Reading a minibinder's interface with a LytTR domain

Target, a bacterial HTH LytTR-type domain-containing protein, or one domain of it: MARLLAPASTAPAAPPLRWIRASSGELTHQVPVDQVLYFQADDKYTVVRTAQAEHLIRTPILELAAQLDPQQFQQVHRSTLVNLAALAGTRRDEASRLWLRLHGVAQELPVSRAYVHLFRAM

Starting binder: DDDDDFDRYMRYDRFRRIVRDGRFLKYEGDAFYFRLRDGTIRPVRISRREFRRYFPREYRRVFRQ

Folding the sequences together gives this model.
């Protein structure tokens, strides 16, 4: 019997994370995913940025990308996932590098060349 | 490569901002918490030796018994 007659037995993916749990010793902060403006790798930790604070977690960017809603969070750099709802605009510099501007955050985030196509003008 | 340059810049920039602009708040859960000039609270996992080097007054406040 050909395997084409049996459908793939792939279970549905788990629902996207709704909370980020950021532990610091005995304390655990439960951060609603919707409050996260971006995630950014920093050495052995991932920075979780909200409007007024940063938290540290050990989950790598790639693993986070797999657990977050891809319509809500977009990887824009090997080290960076951005909440698309926080996106205020884009800017190109003199070298044609693409930068993201976010609501409530003064620091712009660079877009690596692998992801520039996601922000092409229509 | 812009990606490698960005990673190097971000590591440097995060620490530079803490040293230049950070106001130490507390030591909690093996992280040192700072408030930056824009009001952002930033936790940093550095060694106690590194903390003492850049924040000696604050080090004595936290670790002097």
């Amino acid at each position: 019997m050909a395997r084409l007659l049996a459908p793939a037995s792939t279970a549905p993916a788990a629902p996207p994370l709704r909370w980020i749990r950021a532990s610091s010793g005995e304390l655990t902060h439960q951060v609603p995913v919707d409050q996260v403006l971006y995630f950014q790798a920093d050495d052995k930790y991932t920075v979780v940025r909200t409007a007024q604070a940063e938290h540290l977690i050990r989950t790598p960017i790639l693993e986070l990308a797999a657990q977050l809603d891809p319509q809500q969070f977009q990887q824009v750099h090997r080290s960076t996932l951005v909440n698309l709802a926080a996106l205020a605009g884009t800017r190109r510099d003199e070298a044609s590098r693409l930068w993201l501007r976010l609501h409530g955050v003064a620091q712009e985030l660079p877009v690596s060349r692998a992801y520039v196509h996601l922000f092409r003008a229509m | 490569d812009d990606d490698d340059d960005f990673d190097r810049y971000m590591r440097y920039d995060r620490f530079r901002r803490i040293v230049r602009d950070g106001r130490f708040l507390k030591y909690e859960g093996d992280a040192f918490y700072f408030r930056l000039r824009d009001g952002t609270i930033r936790p940093v996992r550095i060694s106690r030796r590194e903390f003492r080097r850049y924040f000696p007054r604050e080090y004595r406040r936290v670790f002097r018994q």

The site spans target strands and loops. The binder's first helix lies by target H77, R78 and P110, while its third strand pairs with the backbone of target Q52 and E54. All structures and binding outcomes here are computed, not measured. Mutations are always in the binder, and the starting design is the first lead.

Step 1. Binder F6 rests against target H77 and P110, I41 makes the strand pairing, and R42 forms a salt bridge with target E54. With F6->N, I41->Y and R42->Y, how would the binder fare against the current lead?

Prediction: Likely far worse. No reliable pose emerges. Losing a ring and a salt bridge could both hurt, but the mutations cannot be judged separately.

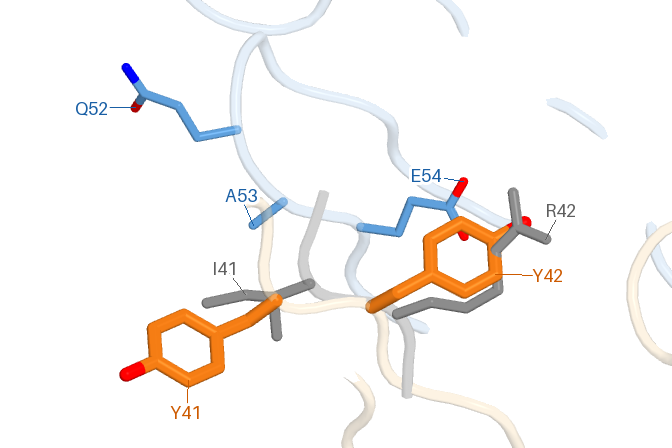
I41->Y and R42->Y laid onto the earlier pose near target Q52, A53 and E54, with old side chains gray, new ones orange and target residues blue. The close-ups each come from a single predicted structure, whose polar contacts are dashed; only those that persist from model to model count as bonds in the text.

Step 2. Binder G39, in the third strand, only grazes target Q52. Is binding preserved with G39->A?

Prediction: No, it is greatly reduced, and the binder cannot be placed with confidence. The contacts do not explain this; the backbone may need a shape that glycine adopts more easily.

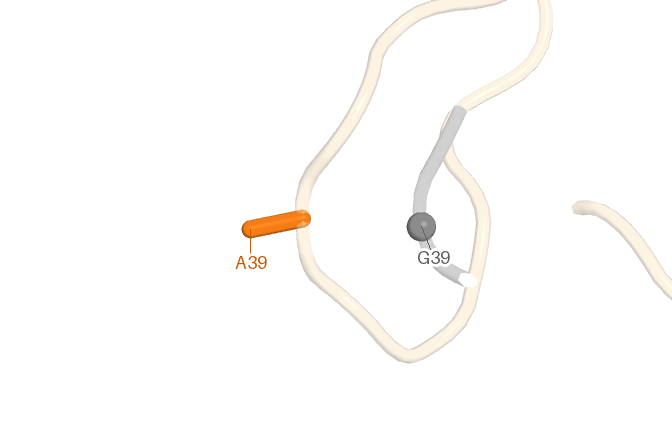
G39->A laid onto the earlier pose, with no target residue near enough to draw.

Step 3. Binder R45, in a loop, lies against target Y45 and L56, close to the like charge of target R58. Imagine changing only R45->Y. How would affinity compare?

Prediction: Much lower, with no dependable pose. Although the mutation removes a possible repulsion, a rigid ring may fit less well than arginine's flexible chain.

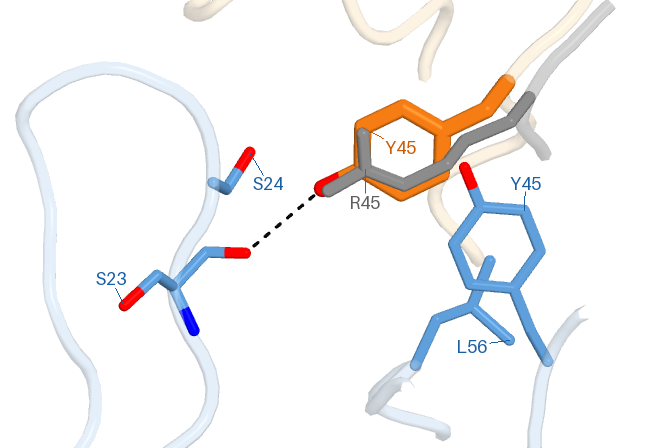
R45->Y beside target S23, S24, Y45 and L56.

Step 4. Binder M10, in the first helix, makes only faint contact with target Q40 and Q107. Does M10->F improve binding?

Prediction: Yes, greatly. F10 settles against both glutamines, probably because a broad, rigid ring covers surface that methionine leaves open. This variant becomes the current lead.

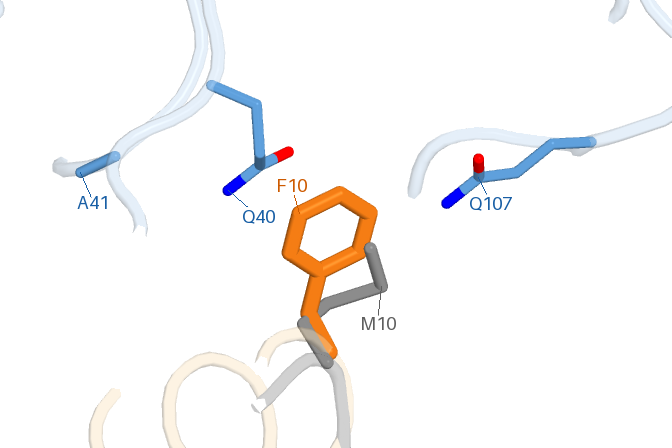
M10->F beside target Q40, A41 and Q107.

Step 5. A helical turn away, binder F6 leans on target H77 and P110. Is it true that F6->W would leave binding unaffected?

Prediction: No, binding would rise. W6 keeps those partners, reaches target Q107 and L109, and both touches and hydrogen-bonds to target Q40. Tryptophan's larger surface and ring NH seem to suit this partly polar patch. W6 joins F10 in the current lead.

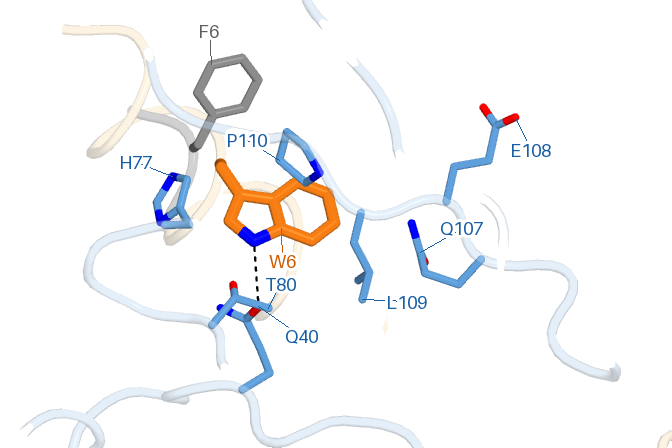
F6->W among target Q40, H77, Q107, L109 and P110.

Step 6. Binder R14 forms salt bridges with target D42 and E54, P43 sits against target E54, H55 and L56, and R45 against target Y45 and L56. How would a binder carrying R14->I, P43->V and R45->W fare?

Prediction: Likely far worse than the current lead, with no trustworthy pose. Isoleucine cannot form salt bridges, and a ring at 45 has already fared poorly, but the cause is not isolated.

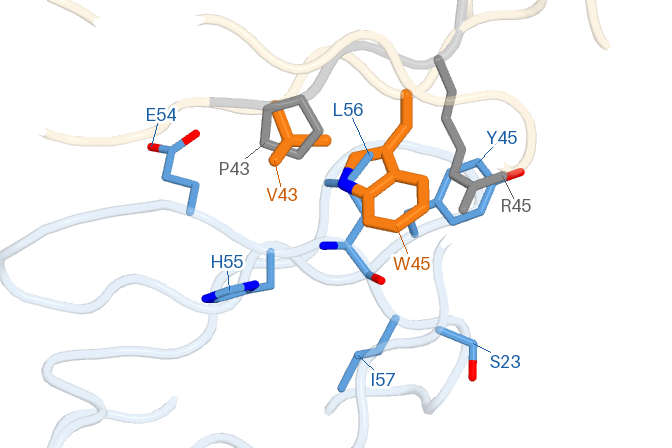
R45->W and P43->V laid onto the earlier pose near target Y45, E54, H55 and L56.

Step 7. Binder I41 hydrogen-bonds, backbone to backbone, with target Q52 and E54. Is binding preserved with I41->S?

Prediction: No, it falls sharply, and the pose becomes uncertain. Serine has the same backbone groups, so isoleucine's bulk and preference for strands probably help hold them in position.

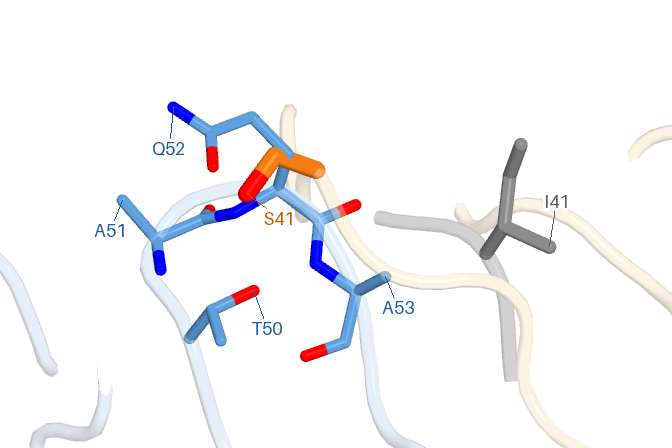
I41->S laid onto the earlier pose near target T50, A51, Q52 and A53.

Step 8. Binder D7 has a salt bridge to target R78 and a hydrogen bond to target S79. If D7->P were the only change, how would affinity compare?

Prediction: Much lower. P7 merely brushes target Q40, A41 and S79, and binder D3 loses its hydrogen bond to target H77. Proline removes the charge and probably distorts the helix too.

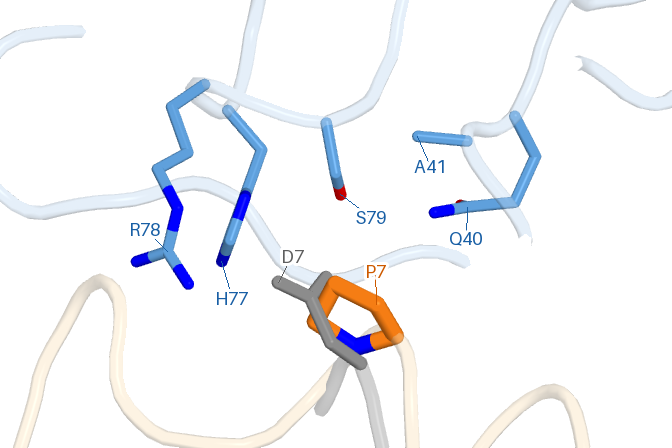
D7->P near target Q40, A41, H77, R78 and S79.

Step 9. In the current lead, binder F10 covers target Q40, D42 and V47. Is F10->L an improvement?

Prediction: No, a large regression. L10 reaches only target Q40, and binder W6 loses its hold on that residue. With methionine also inferior, this position appears to need a ring's breadth as well as hydrophobicity.

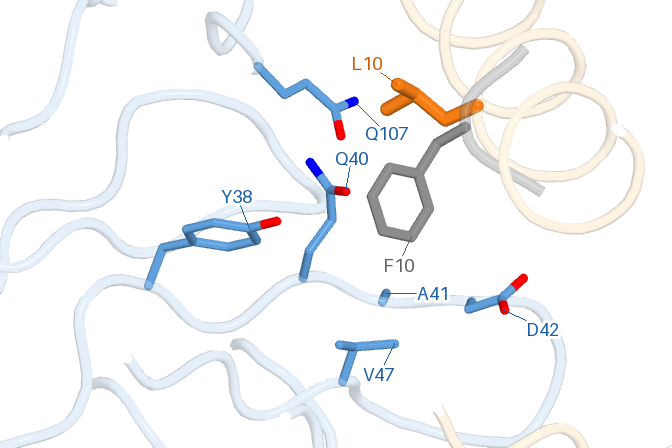
F10->L near target Y38, Q40, D42 and V47.

Step 10. Binder D13 hardly reaches target Q107, loop residue E28 touches target L27, and strand residue T40 touches target Q52. Would D13->E, E28->D and T40->L together leave binding unaffected?

Prediction: No, binding would rise. L40 spreads across target R49, Q52, A53 and E54. D28 hydrogen-bonds to target S24, binder D30 gains a bond to the backbone of target G25, and E13 makes no lasting contact. Better strand packing and loop bonding are both plausible causes, and neither is isolated. All three mutations enter the current lead.

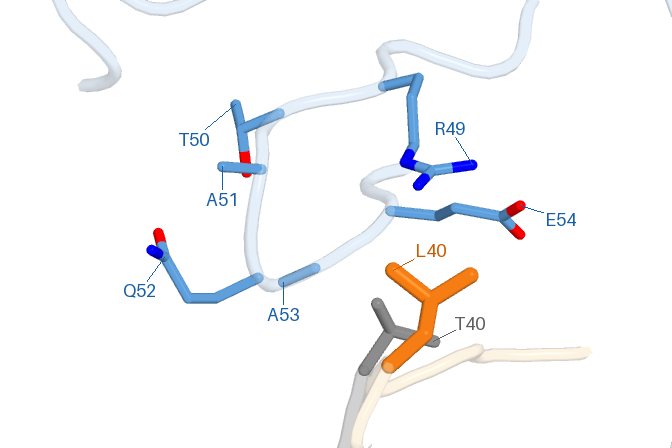
T40->L beside target R49, Q52, A53 and E54.

Step 11. Binder R14 pairs its charge with target D42 and E54, R42 does so with target E54, and P43 rests on target E54 and L56. How would R14->K, R42->A and P43->D fare together?

Prediction: Likely far worse, without a credible pose. Removing an arginine and adding an acid beside target E54 may spoil the charge match. This does not show whether lysine alone could serve at 14.

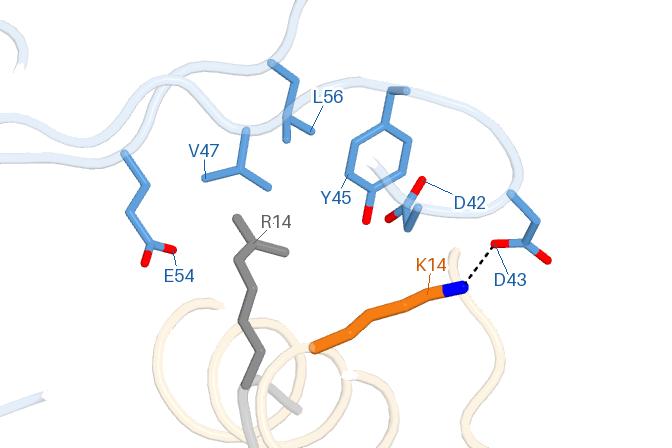
R14->K near target D42, D43, V47 and E54.

Step 12. Binder R42 both lies along target E54 and forms a salt bridge with it. Is binding preserved with R42->Q?

Prediction: No, it is reduced. Q42 still touches target E54, but the salt bridge is gone, which suggests that the charge matters. Some distant contacts also change.

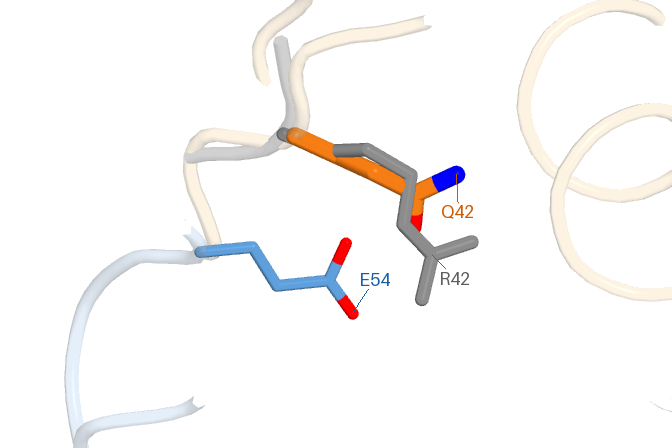
R42->Q beside target E54.

Step 13. Binder L40 contacts target R49, Q52, A53 and E54. Imagine changing only L40->M. How would affinity compare?

Prediction: Lower. M40 loses target E54 while keeping the others, and binder D30 loses its bond to target G25. Branched leucine may fill this spot better than a slender, flexible chain.

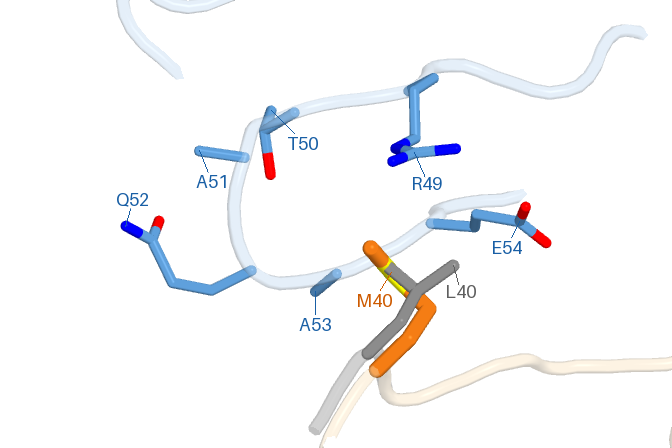
L40->M beside target R49, Q52, A53 and E54.

Step 14. Binder D2, at the start of the first helix, forms a salt bridge with target R113. Does D2->Q improve binding?

Prediction: No, binding is about the same. Q2 just skims target R97 and R113, so the lost bridge, probably exposed to water, seems to contribute little. The current lead keeps D2.

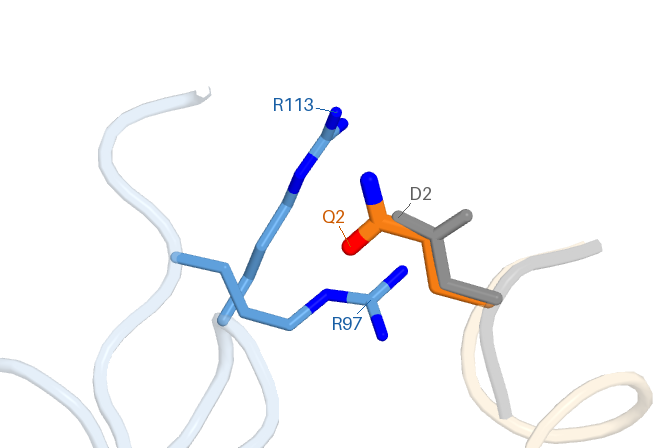
D2->Q near target R97 and R113.

Step 15. Binder L40 sits against target R49 and Q52 through E54. Is it true that L40->Y would leave binding unaffected?

Prediction: No, binding would drop steeply. Y40 keeps these contacts and even hydrogen-bonds to target R49. However, binder R42 now lies near that arginine's like charge, and binder D30 and R45 lose bonds to the backbone of target G25 and S23. The bulky ring may nudge the binder out of its best fit.

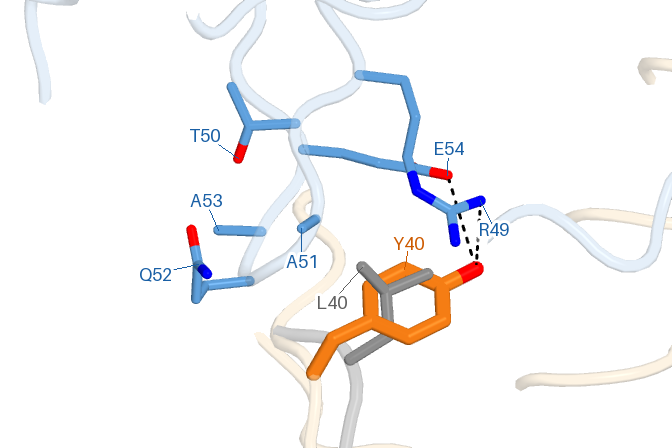
L40->Y beside target R49, Q52, A53 and E54.

Step 16. Binder F10 covers target Q40, D42 and V47, E13 has no steady partner, and I41 pairs with the backbone of target Q52 and E54. How would F10->M, E13->P and I41->V fare together?

Prediction: Likely far worse. The pose shifts, neither M10 nor P13 holds the target, and V41 pairs only with target E54. Losing the ring and putting proline in the helix are plausible causes, though the effects cannot be separated.

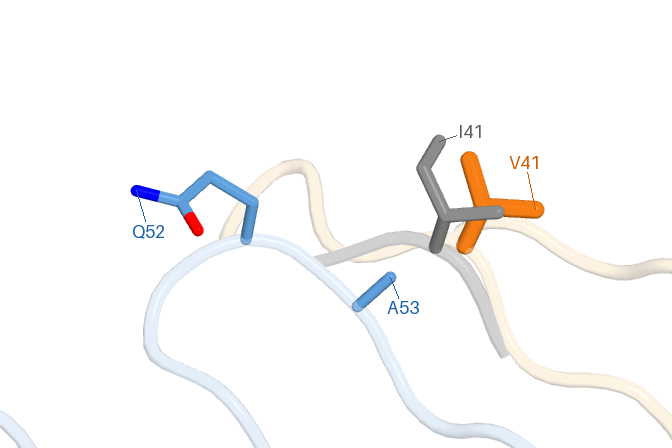
I41->V near target Q52 and A53.

The best design is the one from step 10, carrying F6->W, M10->F, D13->E, E28->D and T40->L. It is predicted to bind far better than the start, with a confidently modelled interface.

Final binder: DDDDDWDRYFRYERFRRIVRDGRFLKYDGDAFYFRLRDGLIRPVRISRREFRRYFPREYRRVFRQ

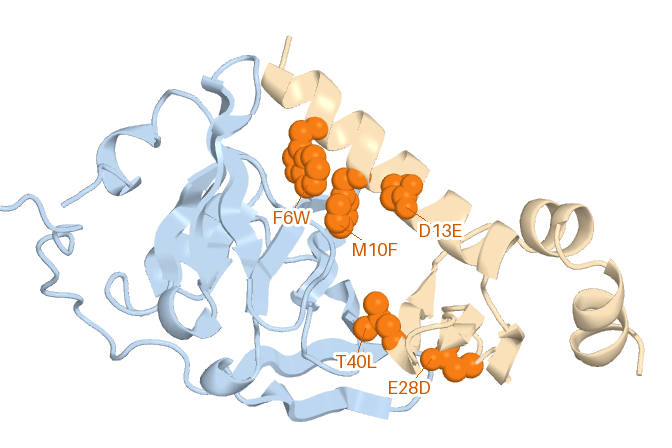
The final complex, with the target pale blue, the binder pale orange and side chains that differ from the start as orange spheres.

The predictions favor a binder whose helix presents aromatic rings around target Q40: tryptophan at 6, reaching H77 and P110 as well, and phenylalanine at 10, covering D42 and V47. Along the binder's strand they favor glycine at 39, leucine at 40, isoleucine at 41 to support the backbone pairing, and arginine at 42 facing target E54. They also favor keeping binder D7 by target R78 and binder R45 by target Y45 and L56. Binder R14, P43 and D28 make good modelled contacts but are never tested alone, while the charge at 2 looks dispensable.

The predictions argue against proline within the helix, leucine or methionine at 10, methionine or tyrosine at 40, serine at 41, loss of the charge at 42 and a ring at 45.